Engineer: An arginine on one strand of our target, a TonB C-terminal domain-containing protein from Acidobacteriota, meets both the framework and the CDR3 loop of the starting nanobody.

The target: MRVTYTPKPSYTDSARQNQVQGKVTLRVTFLASGGIGNISTVKGLPNGLTEQAIAAARAIRFTPAMVNGQPRSVTRQVEFNFAIY

The starting binder: QVQLVESGGGLVQPGGSLRLSCAASGIDFRRSDVGWYRQAPGKQRELVARSGYDGKLYYADSVKGRFTISRDNDKSTVYLQMNSLKPEDTAVYYCNIKELYGGGRFSITSWGQGTQVTVSS

A model of the two together, with the target as the first chain:
Amino acid sequence: MRVTYTPKPSYTDSARQNQVQGKVTLRVTFLASGGIGNISTVKGLPNGLTEQAIAAARAIRFTPAMVNGQPRSVTRQVEFNFAIY
Amino acid sequence: QVQLVESGGGLVQPGGSLRLSCAASGIDFRRSDVGWYRQAPGKQRELVARSGYDGKLYYADSVKGRFTISRDNDKSTVYLQMNSLKPEDTAVYYCNIKELYGGGRFSITSWGQGTQVTVSS
Repeated sequence: MRVTYTPKPSYTDSARQNQVQGKVTLRVTFLASGGIGNISTVKGLPNGLTEQAIAAARAIRFTPAMVNGQPRSVTRQVEFNFAIY
Repeated sequence: QVQLVESGGGLVQPGGSLRLSCAASGIDFRRSDVGWYRQAPGKQRELVARSGYDGKLYYADSVKGRFTISRDNDKSTVYLQMNSLKPEDTAVYYCNIKELYGGGRFSITSWGQGTQVTVSS
């Protein structure tokens, strides 16, 4: 499985104002069909950043994993890093 | 299919040496930051050493001068040479590989199963 496009999640106004930073960790299923499947949160951030990371994860584009020439769904742990500069 | 296979742990006396290996498959190893974490009983998992895809190295202060991380991109393998081992180094050691995208704003993380390192007399 190879990621071909990674969206940038948006900061929320409240997270920026409260200076919330860090990593959101998700488990994401990359479907054999080329779509994004189930998303669950391993470690979140407050002030809407978890939700922004989930929204960004749904927009990931990728080449499906292949086993013997057949596409296969895989579940991977992904991280989005939020930093204010 | 992603697999991380760790080896090289075991029981050693203080002052001894061990070399950990982590062989990866199904990962774009060359674009990855690779490294080792450890977790002692009752403690949080901590970063021990990291080899960046760009060649930058990191060592925790507690292991500087004793541990050496290295990588073989052709074999998709990361190593940790551990010298002058102390009882404080006793932990489960985990291989960690992060495939990086967008300058590190997004990553896909893989963990090994862990290998036990025990340093006692």

How do they fit together?

Analyst: Every structure and binding outcome here is computed, not measured. Numbering runs sequentially along each chain, without an antibody scheme. That arginine is target Arg76. Beside it, CDR3 pairs with the target strand: binder Arg105, Ser107 and Thr109 make backbone hydrogen bonds to target Asn81, Glu79 and Gln77. Each design is compared with its parent, the best design so far, and mutations always refer to the binder.

Engineer: Binder Ile108 rests against target Arg76 and Val78. I'm worried p.Ile108Thr might wreck binding. Should I be?

Analyst: Yes, binding is predicted to worsen greatly, and no reliable complex emerges. Threonine keeps the branching but is smaller and polar, so this spot probably needs more hydrocarbon.

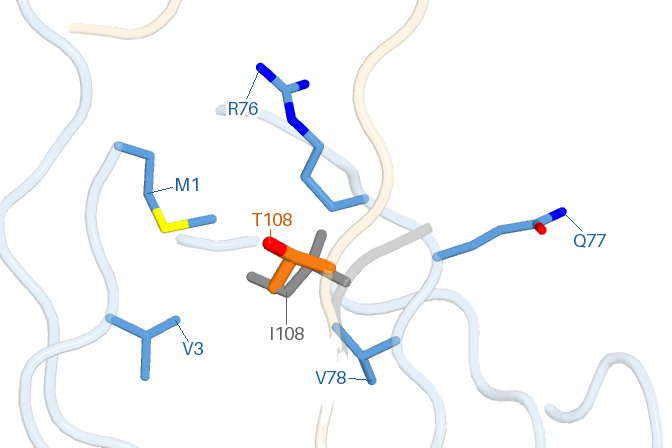
p.Ile108Thr, with the old side chain gray, the new one orange, and target residues including Arg76 and Val78 blue. In every panel, a dashed line is a polar contact in that particular model; only those that persist from model to model count as bonds in the text.

Engineer: Rank p.Tyr101Trp + p.Gly102Pro + p.Ser107Thr against the parent. Binder Tyr101 touches target Val3 and Thr6, Gly102 grazes that threonine, and Ser107 pairs with target Glu79.

Analyst: The parent is predicted to bind far more strongly. The variant has no dependable placement. Proline may restrict the loop, or tryptophan may crowd it, but their effects aren't separated.

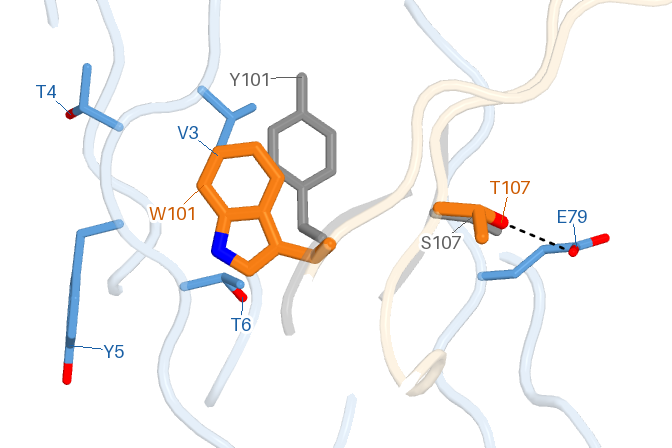
p.Ser107Thr and p.Tyr101Trp near target Val3, Thr6 and Glu79.

Engineer: Binder Arg105 lies against target Lys8, while Ser107 and Ser110 hydrogen-bond to target Glu79 and Arg76. Is p.Arg105Met + p.Ser107Gln + p.Ser110Tyr better or worse?

Analyst: Worse, in the prediction. Met105 keeps the old contacts and Gln107 adds a hydrogen bond to target Glu79. However, Tyr110 only leans on target Arg76, and binder Ile108 leaves target Val78. The contacts don't single out a cause.

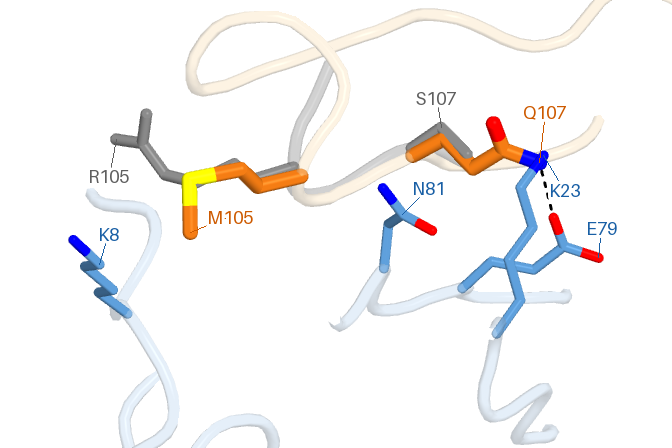
p.Arg105Met and p.Ser107Gln near target Lys8, Glu79 and Asn81.

Engineer: Binder Phe106 nestles among target Thr6, Ile60, Val78 and Phe80, with Ser107 and Ile108 following along the strand. Should p.Phe106His + p.Ser107Leu + p.Ile108Gly worry me?

Analyst: Yes, expected binding is much weaker, with no trustworthy pose. Histidine brings polarity to a largely hydrophobic patch, and glycine removes a side chain altogether. Either could be costly.

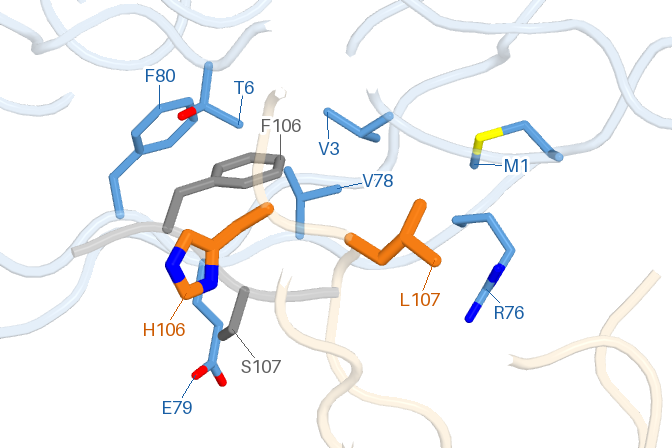
p.Phe106His and p.Ser107Leu laid onto the parent's pose, near target Val78, Glu79 and Phe80.

Engineer: How does p.Tyr101Phe alone rank, given that the tyrosine lies on target Val3 and Thr6?

Analyst: They look equivalent in the model, so the parent stays. Phe101 keeps both contacts, suggesting the hydroxyl is dispensable. Elsewhere, binder Ile108 reaches target Val3, and Ser110 loses its bond to target Arg76.

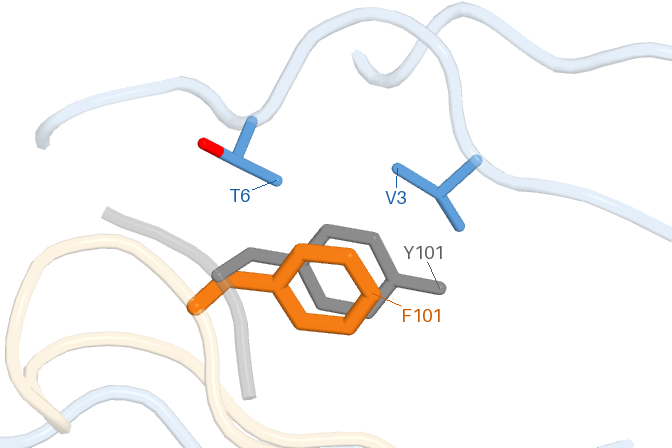
p.Tyr101Phe beside target Val3 and Thr6.

Engineer: Binder Arg105 meets target Lys8 and Asn81, and Thr109 pairs with target Gln77. Tell me whether p.Arg105Ile + p.Thr109Val is better or worse.

Analyst: Better, by prediction, and it becomes the parent. Ile105 preserves the old contacts. Val109 keeps its backbone bond and adds packing against target Gln77 and Glu79, though binder Ile108 leaves target Val78. The gain may come from that packing, from removing a positive charge beside target Lys8, or both.

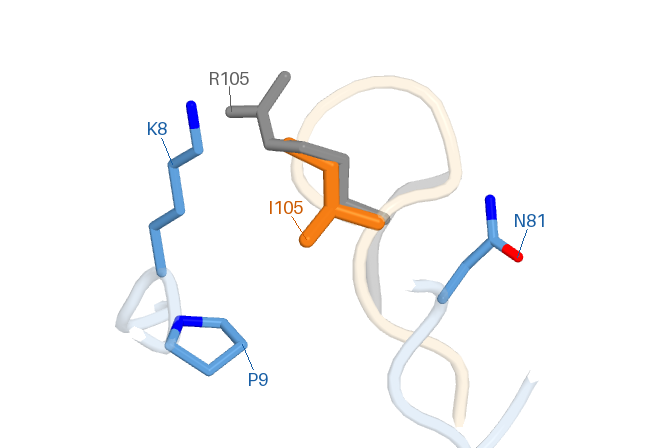
p.Arg105Ile beside target Lys8, Pro9 and Asn81.

Engineer: Binder Phe106 now also touches target Val3, and Ile108 touches target Arg76. Is p.Phe106Tyr + p.Ile108Val a risk?

Analyst: Yes, predicted binding falls sharply. Tyr106 loses target Val3 but keeps its other neighbours, and Val108 still meets target Arg76. Such small contact changes hardly explain the drop. Burying a hydroxyl and shortening a hydrophobic side chain are plausible costs.

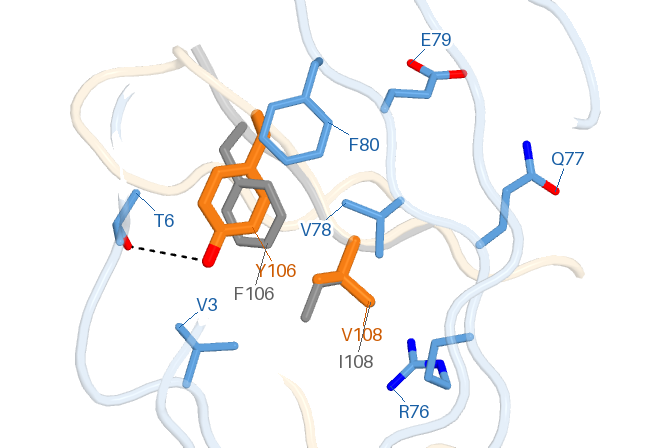
p.Phe106Tyr + p.Ile108Val near target Val3, Arg76, Val78 and Phe80.

Engineer: Binder Val109 sits against target Gln77 and Glu79. Which ranks higher, p.Val109Leu or the parent?

Analyst: Neither; computed binding is about equal, so valine stays. Leucine makes the same contacts, and binder Trp111 gains a hydrogen bond to target Gln77. Extra bulk seems tolerated here without being rewarded.

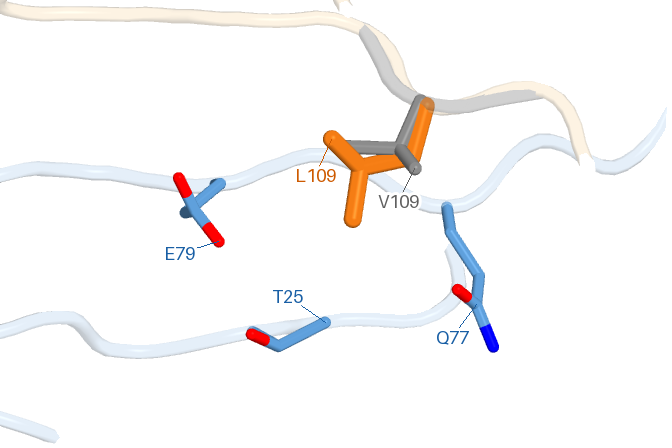
p.Val109Leu near target Thr25, Gln77 and Glu79.

Engineer: Binder Lys98 forms a salt bridge with target Glu79 but sits near the like charge of target Lys23. Ile108 meets target Arg76. Does p.Lys98Trp + p.Ile108Trp help or hurt?

Analyst: It is predicted to hurt badly, leaving the binding mode uncertain. Tryptophan removes the repulsion but cannot form the salt bridge, and the large rings may not fit.

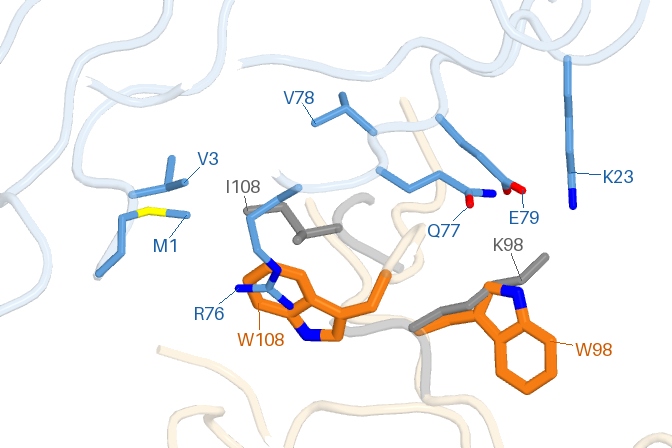
p.Lys98Trp + p.Ile108Trp laid onto the parent's pose, near target Lys23, Arg76 and Glu79.

Engineer: Should I worry about p.Phe106Tyr + p.Ser110Leu? The phenylalanine occupies the hydrophobic patch, and the serine hydrogen-bonds to target Arg76.

Analyst: Yes, binding is predicted to worsen. Tyr106 again loses target Val3, and Leu110 replaces the hydrogen bond with packing. Binder Val2 and Tyr101 also lose target Arg76 and Thr6, respectively. Both designs with Tyr106 fall behind, casting suspicion on its hydroxyl, though neither isolates it.

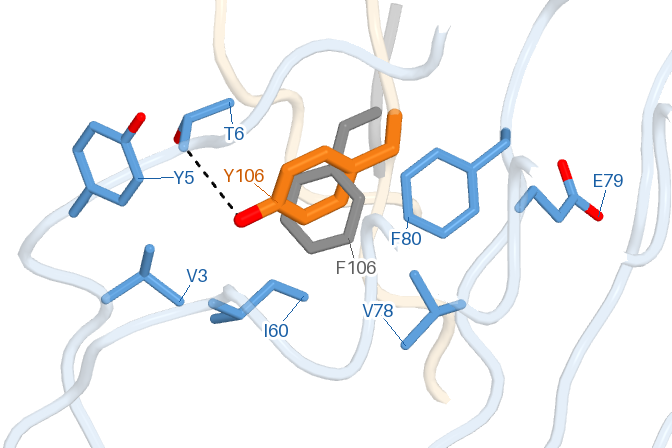
p.Phe106Tyr among target Thr6, Ile60, Val78 and Phe80.

Engineer: Around target Arg76, binder Glu99 now makes only glancing contact, Ile108 packs, and Ser110 hydrogen-bonds. Rank p.Glu99Asp + p.Ile108Lys + p.Ser110Gly against the parent.

Analyst: The parent is modelled as far stronger, and the variant can't be placed with confidence. Lysine could repel the target arginine, while glycine gives up the serine's hydroxyl.

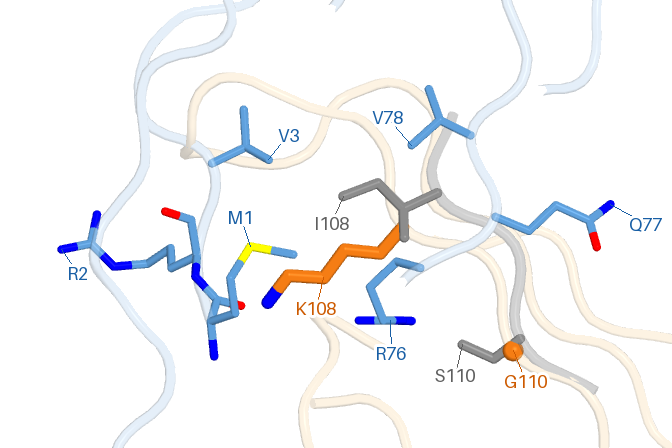
p.Ile108Lys and p.Ser110Gly laid onto the parent's pose, near target Met1, Val3 and Arg76.

Engineer: Binder Ile105, Ser107 and Ile108 contact target Lys8, Glu79 and Arg76, respectively. Better or worse with p.Ile105Thr + p.Ser107Pro + p.Ile108Arg?

Analyst: Much worse, according to the prediction, with no credible pose. Proline lacks the backbone hydrogen used in strand pairing, and arginine brings another positive charge toward target Arg76. Either might undo the interface.

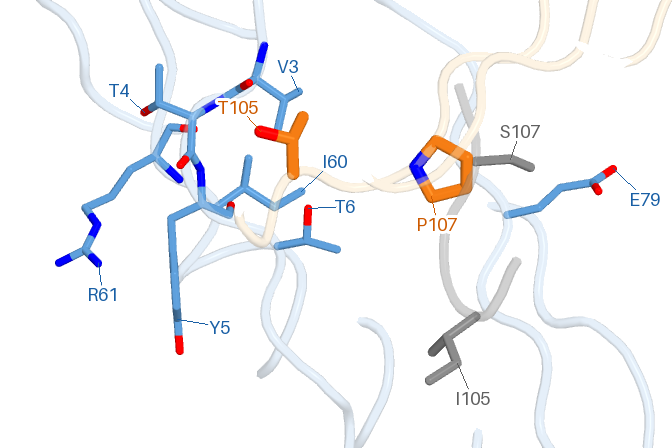
p.Ile105Thr and p.Ser107Pro laid onto the parent's pose, with target Thr6, Ile60 and Glu79.

Engineer: Binder Tyr101 covers target Val3 and Thr6, Ser107 pairs with target Glu79, and Ile108 meets target Arg76. Could p.Tyr101Phe + p.Ser107Ala + p.Ile108Leu wreck binding?

Analyst: No, it is expected to enhance it, and this becomes the parent. Phe101 and Ala107 keep the old contacts, while Leu108 reaches target Met1 and Val3. Binder Lys98 gains packing against target Glu79, and binder Val2 leaves target Arg76. Since p.Tyr101Phe alone looks neutral, the gain probably involves alanine or leucine, perhaps through leucine's new hydrophobic neighbours.

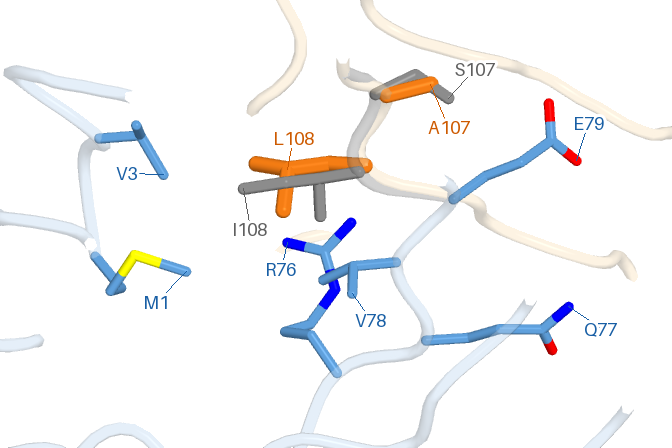
p.Ile108Leu and p.Ser107Ala near target Met1, Val3, Arg76 and Glu79.

Engineer: Binder Phe101 and Leu108 both touch target Val3. Where does p.Phe101Leu + p.Leu108Val rank?

Analyst: Far below the parent in predicted binding. The binder shifts: Leu101 meets target Met1 and Val3, Val108 pairs with target Gln77, and Ile105 loses target Lys8 and Asn81. Binder Glu99 gains a salt bridge to target Arg76, but binder Arg31 approaches the like-charged target Arg2. The smaller side chains may fail to hold the strand in register.

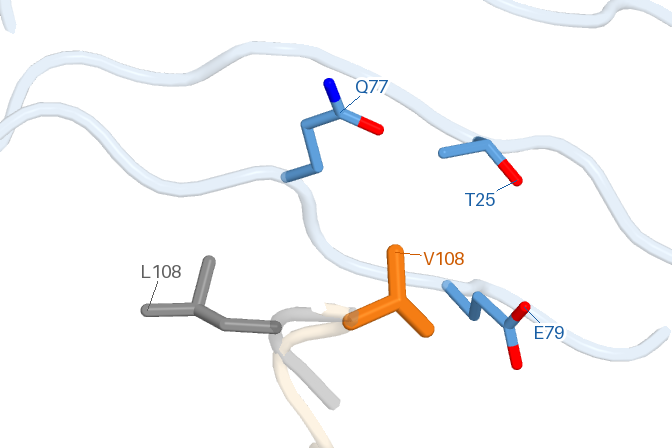
p.Leu108Val near target Thr25, Gln77 and Glu79, with the parent laid onto the variant's pose.

Engineer: Binder Phe106 contacts target Val3, Thr6, Ile60, Val78 and Phe80. Does p.Phe106Met leave things better or worse?

Analyst: Better in the prediction, so it is carried into the parent. Methionine keeps all those neighbours, although binder Leu108 loses target Val3. An aromatic ring appears unnecessary. The contacts don't explain the gain, but a flexible hydrophobic chain may fit the patch more comfortably.

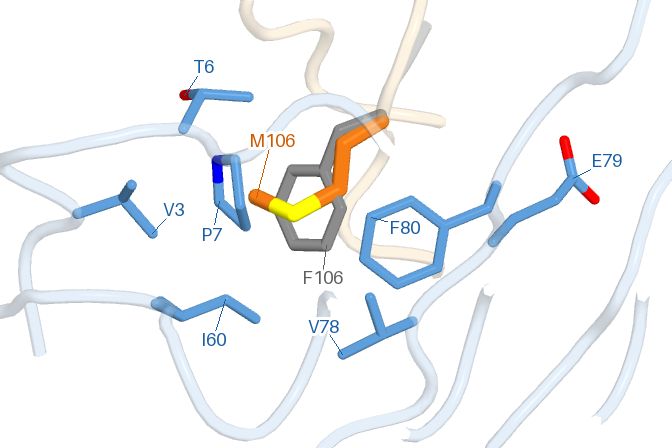
p.Phe106Met among target Val3, Thr6, Ile60, Val78 and Phe80.

Engineer: Binder Ile105 lies on target Lys8, Leu108 now touches target Met1 and Arg76, and Ser110 bonds to that arginine. Is p.Ile105Lys + p.Leu108Ala + p.Ser110Asp cause for concern?

Analyst: Yes, modelled binding is far weaker, and the pose is unresolved. Aspartate might suit the arginine, but lysine may repel target Lys8, and alanine removes most of leucine's packing surface.

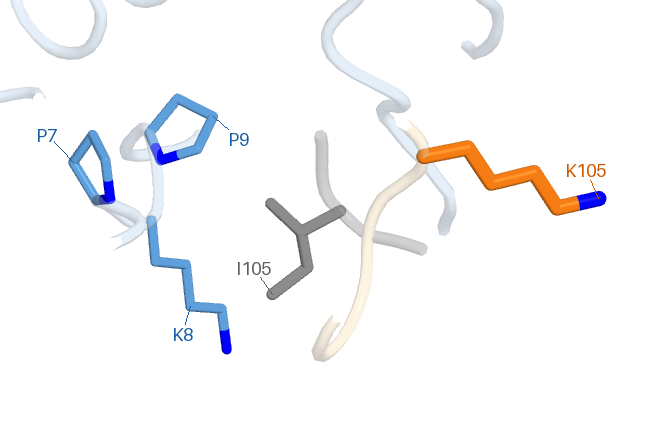
p.Ile105Lys laid onto the parent's pose, beside target Pro7, Lys8 and Pro9.

Engineer: Rank p.Phe101Asn + p.Gly102His + p.Met106Val. Binder Phe101 covers target Val3 and Thr6, Gly102 skims that threonine, and Met106 fills the hydrophobic patch.

Analyst: The parent is predicted to be much stronger. His102 gains a hydrogen bond to target Thr6's backbone and touches target Lys8. However, Asn101 scarcely reaches the target, and Val106 retains only target Thr6 and Phe80. Lost hydrophobic coverage probably outweighs the additions.

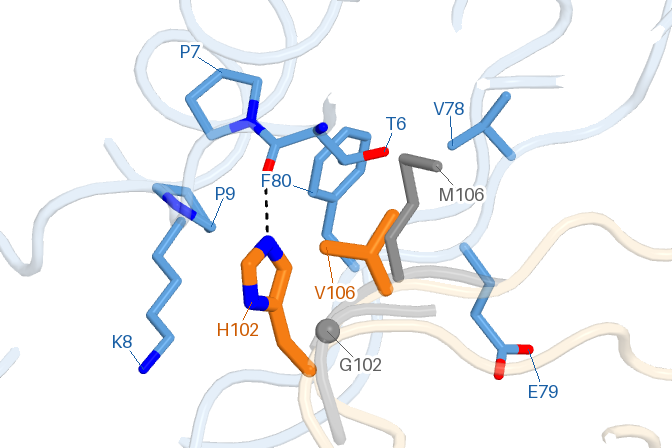
p.Met106Val and p.Gly102His near target Thr6, Lys8 and Phe80.

Engineer: Binder Ala107 pairs with target Glu79, and Leu108 rests on target Met1 and Arg76. Is p.Ala107Ile + p.Leu108Trp better or worse?

Analyst: Far worse, as computed. The strand slips: binder Met106 now pairs with target Glu79, Ile107 faces target Arg76 and Val78, and Trp108 pairs with target Gln77. Binder Ile105 loses target Lys8 and Asn81. Isoleucine may be taking over a spot too tight for tryptophan.

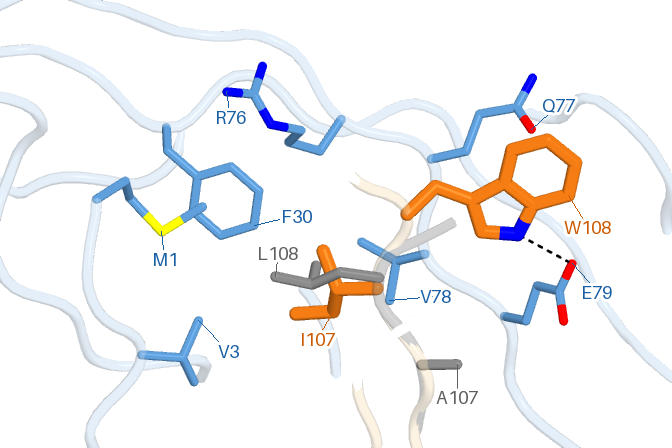
p.Ala107Ile + p.Leu108Trp near target Arg76, Gln77, Val78 and Glu79.

Engineer: Binder Met106 sits in the hydrophobic patch, while Ala107 and Val109 pair with target Glu79 and Gln77. Should I fear p.Met106Asn + p.Ala107His + p.Val109Lys?

Analyst: Yes, predicted binding drops steeply, and no convincing complex results. Polar asparagine is probably a poor match for the patch, though the other mutations may contribute.

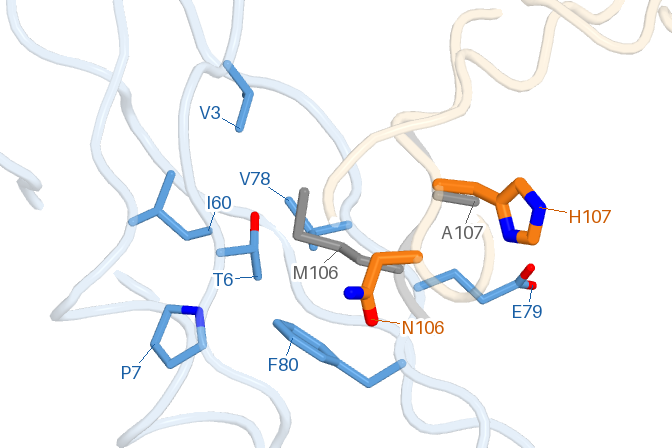
p.Met106Asn and p.Ala107His laid onto the parent's pose, near target Ile60, Glu79 and Phe80.

Engineer: Which design is best overall?

Analyst: The one carrying p.Tyr101Phe + p.Arg105Ile + p.Phe106Met + p.Ser107Ala + p.Ile108Leu + p.Thr109Val. It is predicted to bind far better than the start, with a confidently modelled interface.

Its sequence: QVQLVESGGGLVQPGGSLRLSCAASGIDFRRSDVGWYRQAPGKQRELVARSGYDGKLYYADSVKGRFTISRDNDKSTVYLQMNSLKPEDTAVYYCNIKELFGGGIMALVSWGQGTQVTVSS

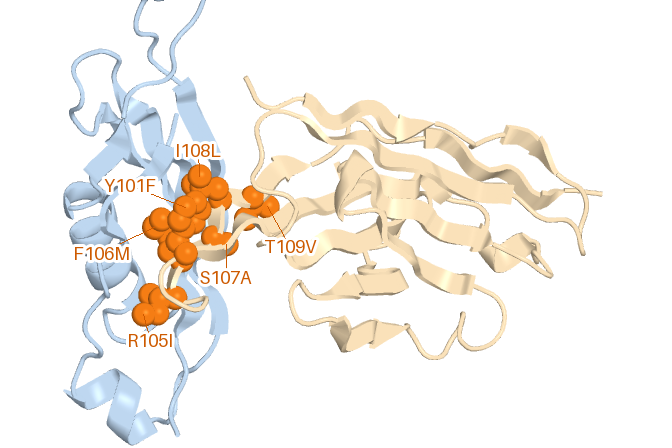
The whole final complex, with the target pale blue, the binder pale orange, and side chains that differ from the start as orange spheres.

Engineer: So what does this target want from a binder?

Analyst: The predictions favor a CDR3 strand whose positions 105, 107 and 109 pair with the backbone of target Asn81, Glu79 and Gln77, supported by hydrophobic side chains of suitable size. Methionine at binder 106, against target Ile60, Val78 and Phe80, is the only gain isolated to one mutation. Binder 108 appears to need leucine or isoleucine, and 101 suits phenylalanine or tyrosine over target Val3 and Thr6.

They also favor binder Ile105 beside target Lys8, a small residue at 107, and valine or leucine at 109, though that evidence comes mostly from combined mutations. The best design retains Lys98 for target Glu79 and Ser110 for target Arg76.

The predictions discourage polar or short side chains at binder 106, and small, charged or very bulky ones at 108. Proline in the paired strand and positive charge beside target Lys8 or Arg76 also look risky. Even with new hydrogen bonds, designs that slide the strand out of register are predicted to bind far more weakly.